# A minibinder for an RNase III domain-containing protein

The target was an RNase III domain-containing protein from Venturia.

Target sequence: MTSQAKMIAEAERVLGHMFLNKDLIWEAIQAPGRTNERLALVGDAGLRLYLHQDSYKRGLTKGAASILHDQIANNSHLAEVGNAKQFSAFINKTFTHTGAIGEKAMAATVEAVIGAAYIDGEFEAMETVILCLGLH

Starting binder: VTLEEIEHAAEILRIQVAPGLPRTRNFRRARRELRRMRREYRREHGSADLDDADDAEWARLAQ

Modelled complex:
Amino acid sequence: MTSQAKMIAEAERVLGHMFLNKDLIWEAIQAPGRTNERLALVGDAGLRLYLHQDSYKRGLTKGAASILHDQIANNSHLAEVGNAKQFSAFINKTFTHTGAIGEKAMAATVEAVIGAAYIDGEFEAMETVILCLGLH
Amino acid sequence: VTLEEIEHAAEILRIQVAPGLPRTRNFRRARRELRRMRREYRREHGSADLDDADDAEWARLAQ
Repeated sequence: MTSQAKMIAEAERVLGHMFLNKDLIWEAIQAPGRTNERLALVGDAGLRLYLHQDSYKRGLTKGAASILHDQIANNSHLAEVGNAKQFSAFINKTFTHTGAIGEKAMAATVEAVIGAAYIDGEFEAMETVILCLGLH
Repeated sequence: VTLEEIEHAAEILRIQVAPGLPRTRNFRRARRELRRMRREYRREHGSADLDDADDAEWARLAQ
């Protein structure tokens, strides 16, 4: 099994989703830079949709739903989740000065894997990943 | 298709049905893919290395 295939498999274990299109998850886990930024845009929108739909089902007001979304989906919290789930173990690193993954880059990767899941398997795949990451 | 890939797919299914996670239609998609991989492996290598209990486990968990 190649190094790329091992990183993808580890990401799939953490996310709870087996990608049919492995190119999506590979793009999503590229280290700092702009490689995964389009997937991160998809994931940002998808996480917002999920959280607001969930808030609607729970009967939350617009204000309460907005506060909850901001508490869950901010860069600091997303990076905390990515670090706690050990995303660094499967992220394909480009050169960084320290080899560490900064807060903004980690948050972007969390969004990118959510976006990749949505493209690969639509809302239900994305929901699986969001729930496996504890973003509810 | 290798046994390692089949085992990985089975692990993903176990994660999707773990306590505390809601069952989704994504589970059915993943189960279909596991069954496809097992059929392909069986066609090429026979069934001696495949655990028949995996299908029974997934049928039970799909409830």

All structures and binding outcomes described here were predicted by computation, and none was measured.

## The first helix

The first candidate carried P19N, and there was reason to expect much stronger binding. Proline, in the binder's first helix, had made no steady contact, whereas asparagine rested against target C132. Binder P22 lost its contact with target L131, but binder H8, I12 and L21 gained contacts with target M18, G16 and T128, respectively. Removing proline's backbone constraint may have let the helix settle more closely. This design became the parent sequence, the basis for further mutations.

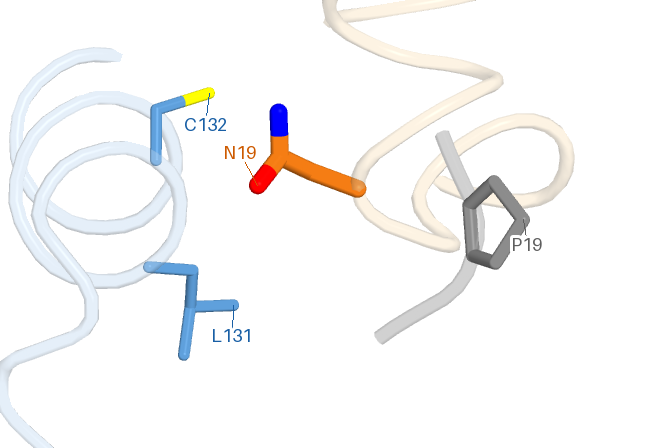
P19N near target L131 and C132, with the old binder laid onto the new pose, the old side chain gray, the new one orange and target residues blue. Only one of the repeated predictions is pictured each time, with dashes for its possible hydrogen bonds; the text goes by what most predictions agree on, which may be fewer bonds.

With E4Q and E11R, the binder was predicted to hold the target far less firmly. Binder E4 had lain against target M1, which glutamine only grazed. Arginine at position 11 still touched target R13, but brought two positive charges together. Repulsion was a plausible cause, although the mutations were not tested separately. Neither was kept.

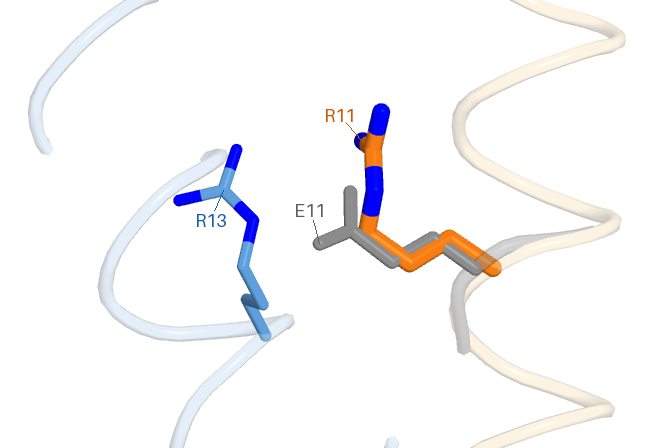
E11R beside target R13.

Due to Q16I, the modelled interaction was undermined, and the parent sequence stood. Binder Q16 had formed a hydrogen bond to the backbone of target G16 and leaned on target T128. Isoleucine, whose side chain cannot form hydrogen bonds, scarcely reached either. New contacts elsewhere, including a salt bridge from binder R25 to target E122, apparently did not compensate.

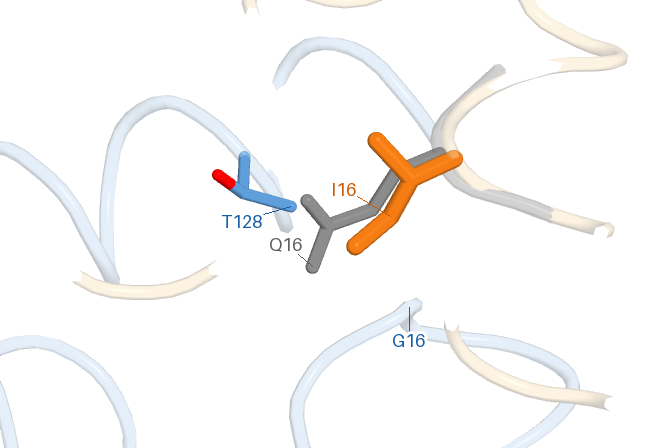
Q16I beside target G16 and T128.

The predicted affinity of the E11Y candidate, set against the parent sequence, came out about even. Tyrosine lay against target R13 as glutamate had, while binder I15 shifted from that arginine to target G16. A negative charge at position 11 thus seemed dispensable, but the mutation was not adopted.

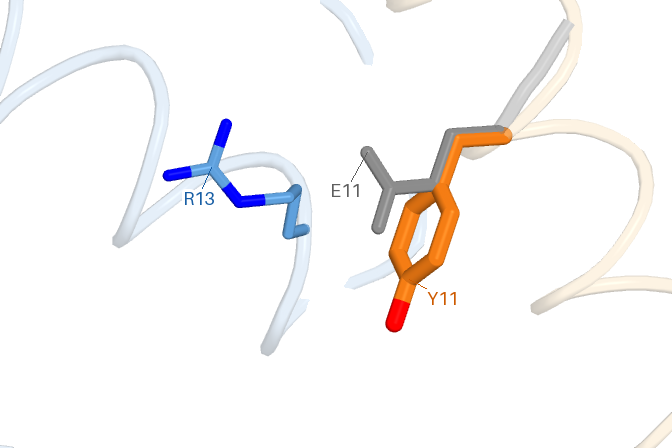
E11Y beside target R13.

There was reason to expect that I12H with I15A made binding much weaker. Binder I12 had nestled among target E12, R13, G16 and H17, with binder I15 against target R13. The candidate could not be placed reliably on the target and was dropped. A polar ring and a shortened side chain may have removed too much nonpolar surface.

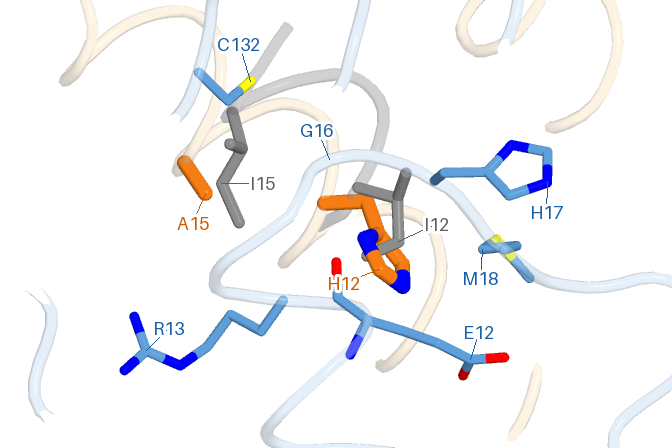
I12H and I15A with target E12, R13, G16, H17, M18 and C132.

## The two helices and their connecting loop

With E11D and N26A, the binder was predicted to hold the target more firmly. Aspartate preserved the contact with target R13. In the second helix, alanine gave up asparagine's hydrogen bond to target T128 and most of its contact with target E124, while binder R29 gained a salt bridge to that glutamate. The smaller residue may have made room for this pairing, though neither mutation was tested alone. Both entered the parent sequence.

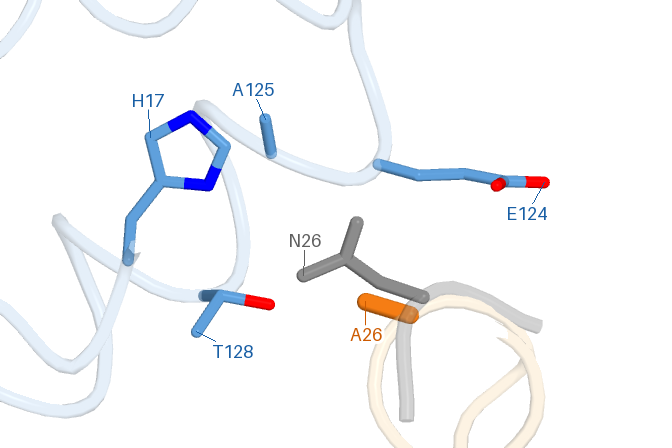
N26A among target H17, E124, A125 and T128.

Due to L21Y and R29T, the computed interaction was severely undermined, and both were discarded. Binder L21, in the loop, had covered target T128 and L131, and binder R29 had paired with target E124. No dependable binding geometry emerged. Tyrosine may have been too bulky, and threonine could not have supplied the charge for a salt bridge.

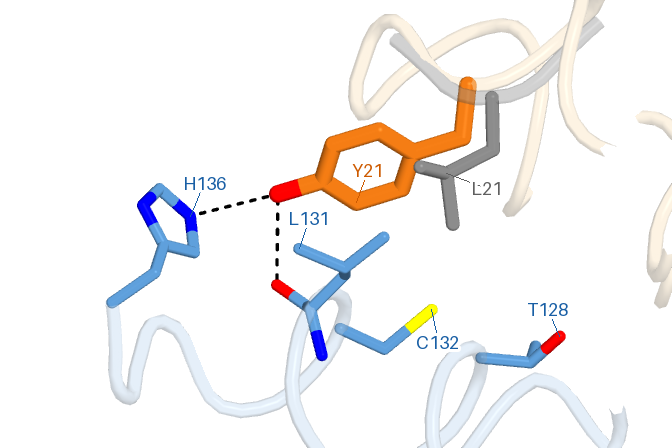
L21Y near target T128, L131, C132 and H136.

The expected affinity of the Q16E candidate came out far behind that of the parent sequence, which was retained. The model gave no trustworthy arrangement to compare with glutamine's contacts at target G16 and T128. Glutamate has nearly the same shape but is charged and lacks the amide hydrogens. Together with Q16I, this suggested that the site needed a hydrogen bond donor.

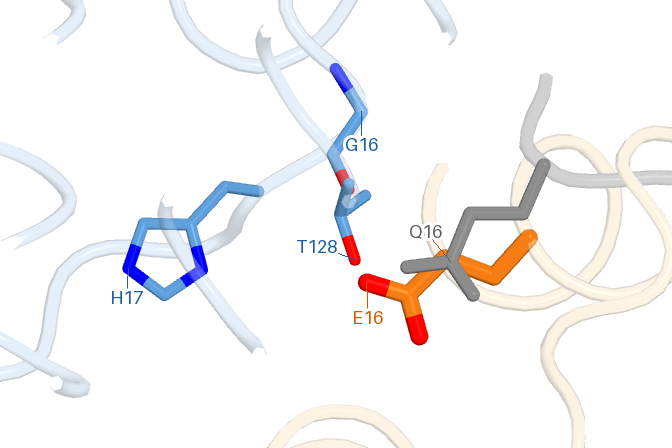
Q16E near target G16, H17 and T128.

There was reason to expect much weaker binding from H8Q with R25K. Glutamine at position 8 kept a hydrogen bond to target E12 and added one to the backbone of target A9, but lost histidine's contacts with target R13 and M18. Lysine at position 25, though still positive, lost the salt bridge to target E124. Either loss could have mattered, and neither mutation was kept.

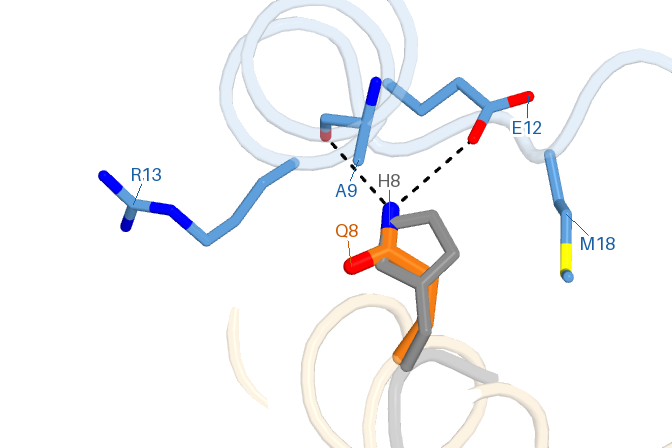
H8Q among target A9, E12, R13 and M18.

## The surface around target M18

With D11E and E33R, the binder held the target more firmly in the prediction. Restoring glutamate at position 11 left the contact with target R13 in place. Binder E33, in the second helix, had lacked a steady partner, whereas arginine lay across target M18 and L20 and formed a hydrogen bond to the backbone of that methionine. Its long stem and hydrogen-donating tip seemed to outweigh the nearby positive charge of target K22. This candidate became the parent sequence.

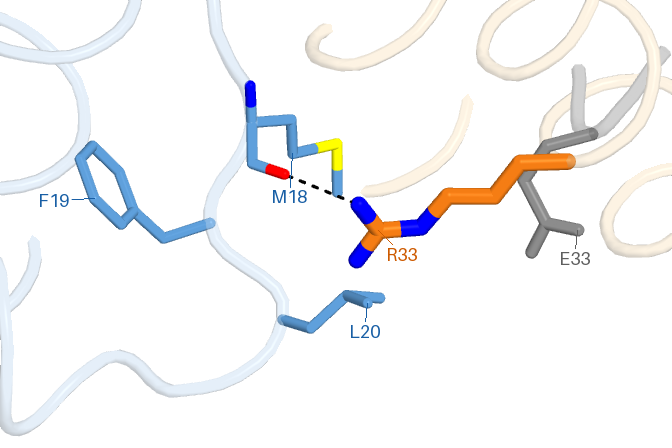
E33R beside target M18, F19 and L20.

Due to N19E and R33V, the predicted interaction was greatly undermined, and the pair was set aside. Glutamate still touched target C132, though it added a charge there. Valine retained contact with target M18 but lost both the backbone hydrogen bond and the reach to target L20. Binder H8 and I12 also lost contact with target M18 and R13, respectively.

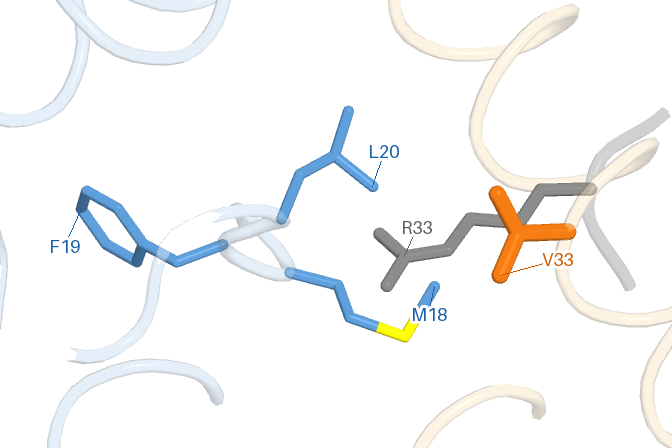
R33V beside target M18, F19 and L20.

The computed affinity of the candidate with I12V and R33Q came out behind that of the parent sequence, so it was not adopted. Valine touched the same target residues as isoleucine, but glutamine at position 33 found no lasting partner. The contacts pointed toward the missing arginine, without excluding a cost from the smaller valine.

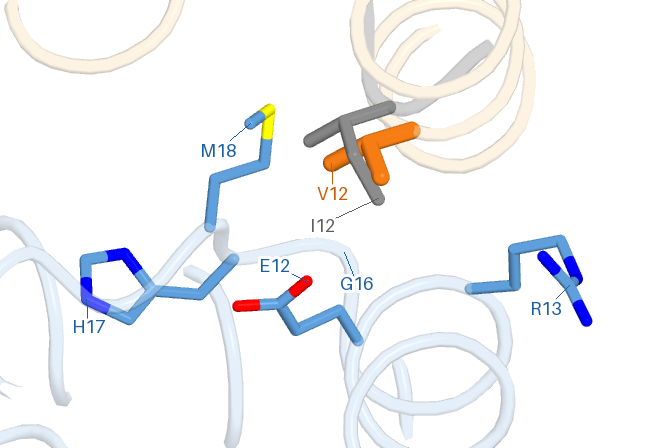
I12V among target E12, R13, G16, H17 and M18.

There was reason to expect that H8Y with R33K made binding far weaker. Tyrosine kept histidine's partners, added contact with target R13 and bonded to the backbone of target A9. Lysine, however, only brushed target M18 and L20, suggesting that positive charge alone could not replace arginine. Binder E4 and I12 also lost contact with target M1 and H17, respectively. Neither mutation was carried forward.

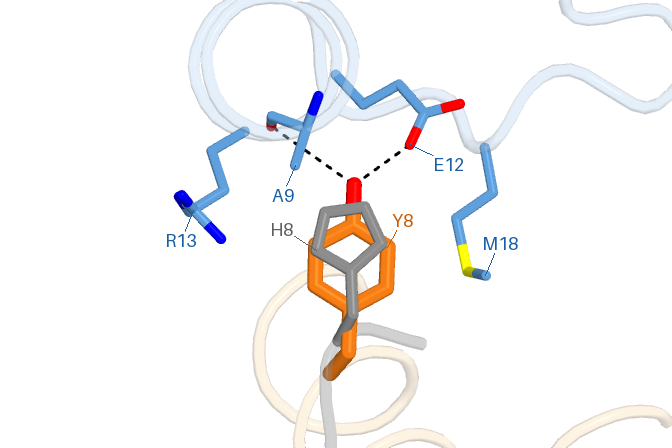
H8Y among target A9, E12, R13 and M18.

With R33E alone, the binder was predicted to hold the target less firmly. Glutamate maintained none of arginine's contacts with target M18 and L20. This reversal isolated position 33 and supported a contribution from arginine itself, which stayed in the parent sequence.

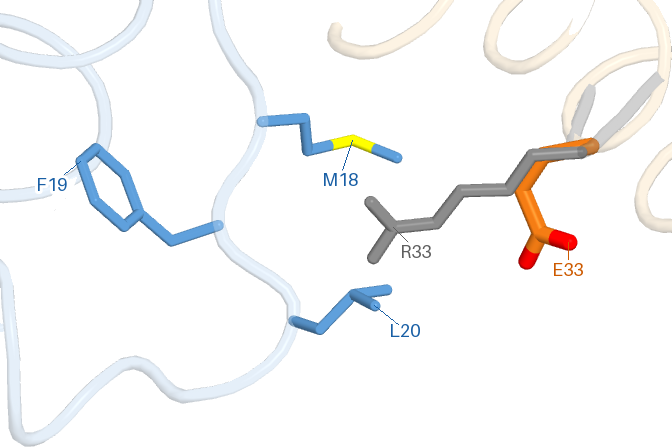
R33E beside target M18, F19 and L20.

## The surface around target G16

Due to I15E and R33N, the modelled interaction was sharply undermined, and both were rejected. Binder I15 had only skimmed target R13 and G16. Glutamate settled against that glycine, which offered no countercharge, while asparagine at position 33 made no steady contact. Binder A9 also parted from target M18, and binder I12 from target R13, so the cost may have been spread across both helices.

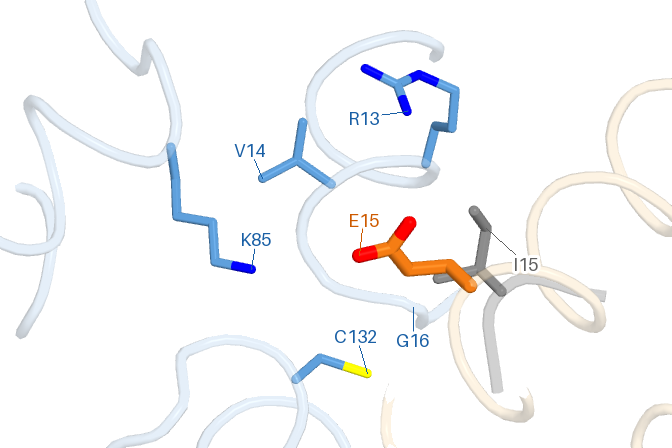
I15E near target R13, V14, G16, K85 and C132.

The predicted affinity of the candidate with H8Y and I12Y came out far behind, leaving the parent sequence unchanged. Binder H8 and I12, a helical turn apart, had shared contacts with target E12 and M18. Two tyrosines may have crowded this patch, but the modelled placement was too uncertain to show it.

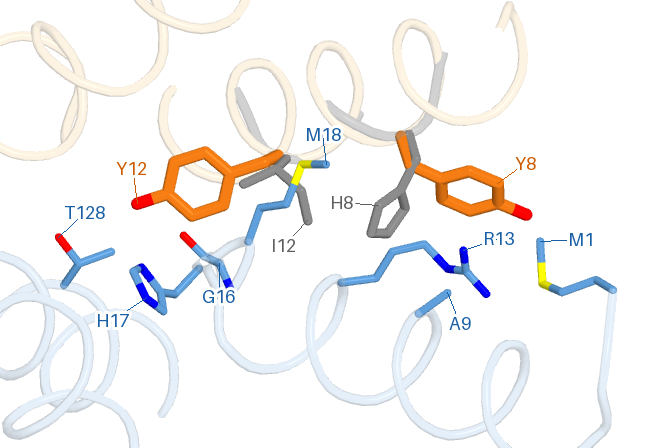
H8Y and I12Y, with the variant laid onto the earlier design's pose, near target A9, R13, G16, H17 and M18.

There was reason to expect much weaker binding from Q16T with R29S, and neither was kept. Threonine lost the hydrogen bond to the backbone of target G16 and the contact with target T128, while serine lost the salt bridge to target E124. Both can form hydrogen bonds, but were probably too short to span these gaps.

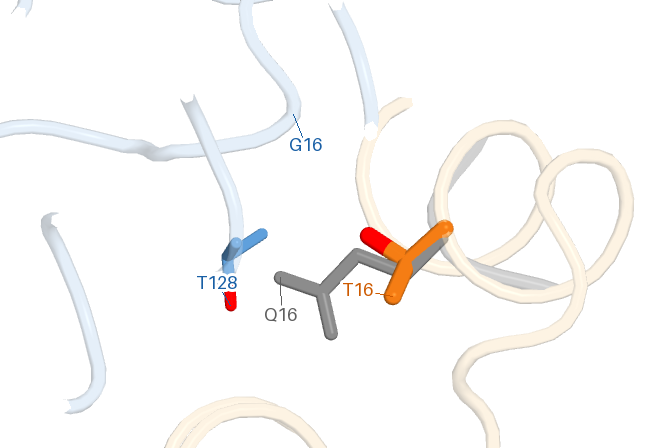
Q16T beside target G16 and T128.

## The whole interface

The best design carried P19N, N26A and E33R. Its interface was modelled with confidence, and its predicted binding was far better than that of the starting binder.

Final binder: VTLEEIEHAAEILRIQVANGLPRTRAFRRARRRLRRMRREYRREHGSADLDDADDAEWARLAQ

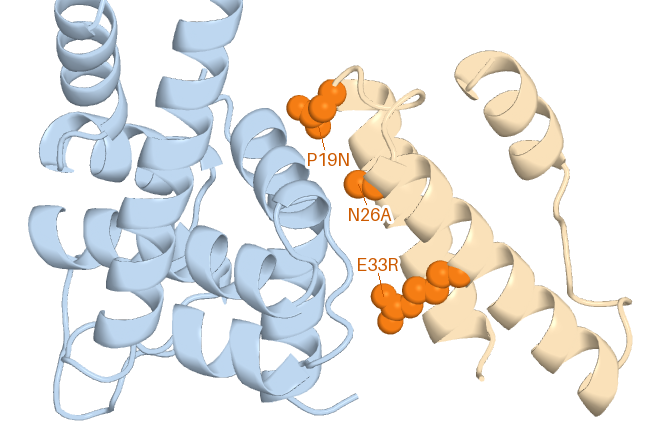
The final complex, with the target pale blue, the binder pale orange and side chains that differ from the start as orange spheres.

On the binder's first helix, the predictions favored a compact nonpolar I12 against target E12, R13 and G16 through M18, flanked by binder H8 at target E12 and M18 and by the long, neutral amide of binder Q16 at the backbone of target G16. They preferred asparagine to proline at position 19, beside target C132. Position 11 accepted acidic residues or tyrosine.

Beyond that helix, the favored design placed nonpolar L21 against target T128 and L131, and a small A26 with R25 and R29 around target E124. Arginine at position 33 supplied both the length and the hydrogen bond donor to engage target M18 and L20.

The predictions argued against isoleucine or glutamate at position 16 and glutamate at 33. On the less certain evidence of paired mutations, they also disfavored a positive charge facing target R13, rings at position 12, and shorter replacements for the binder's arginines at 25, 29 and 33.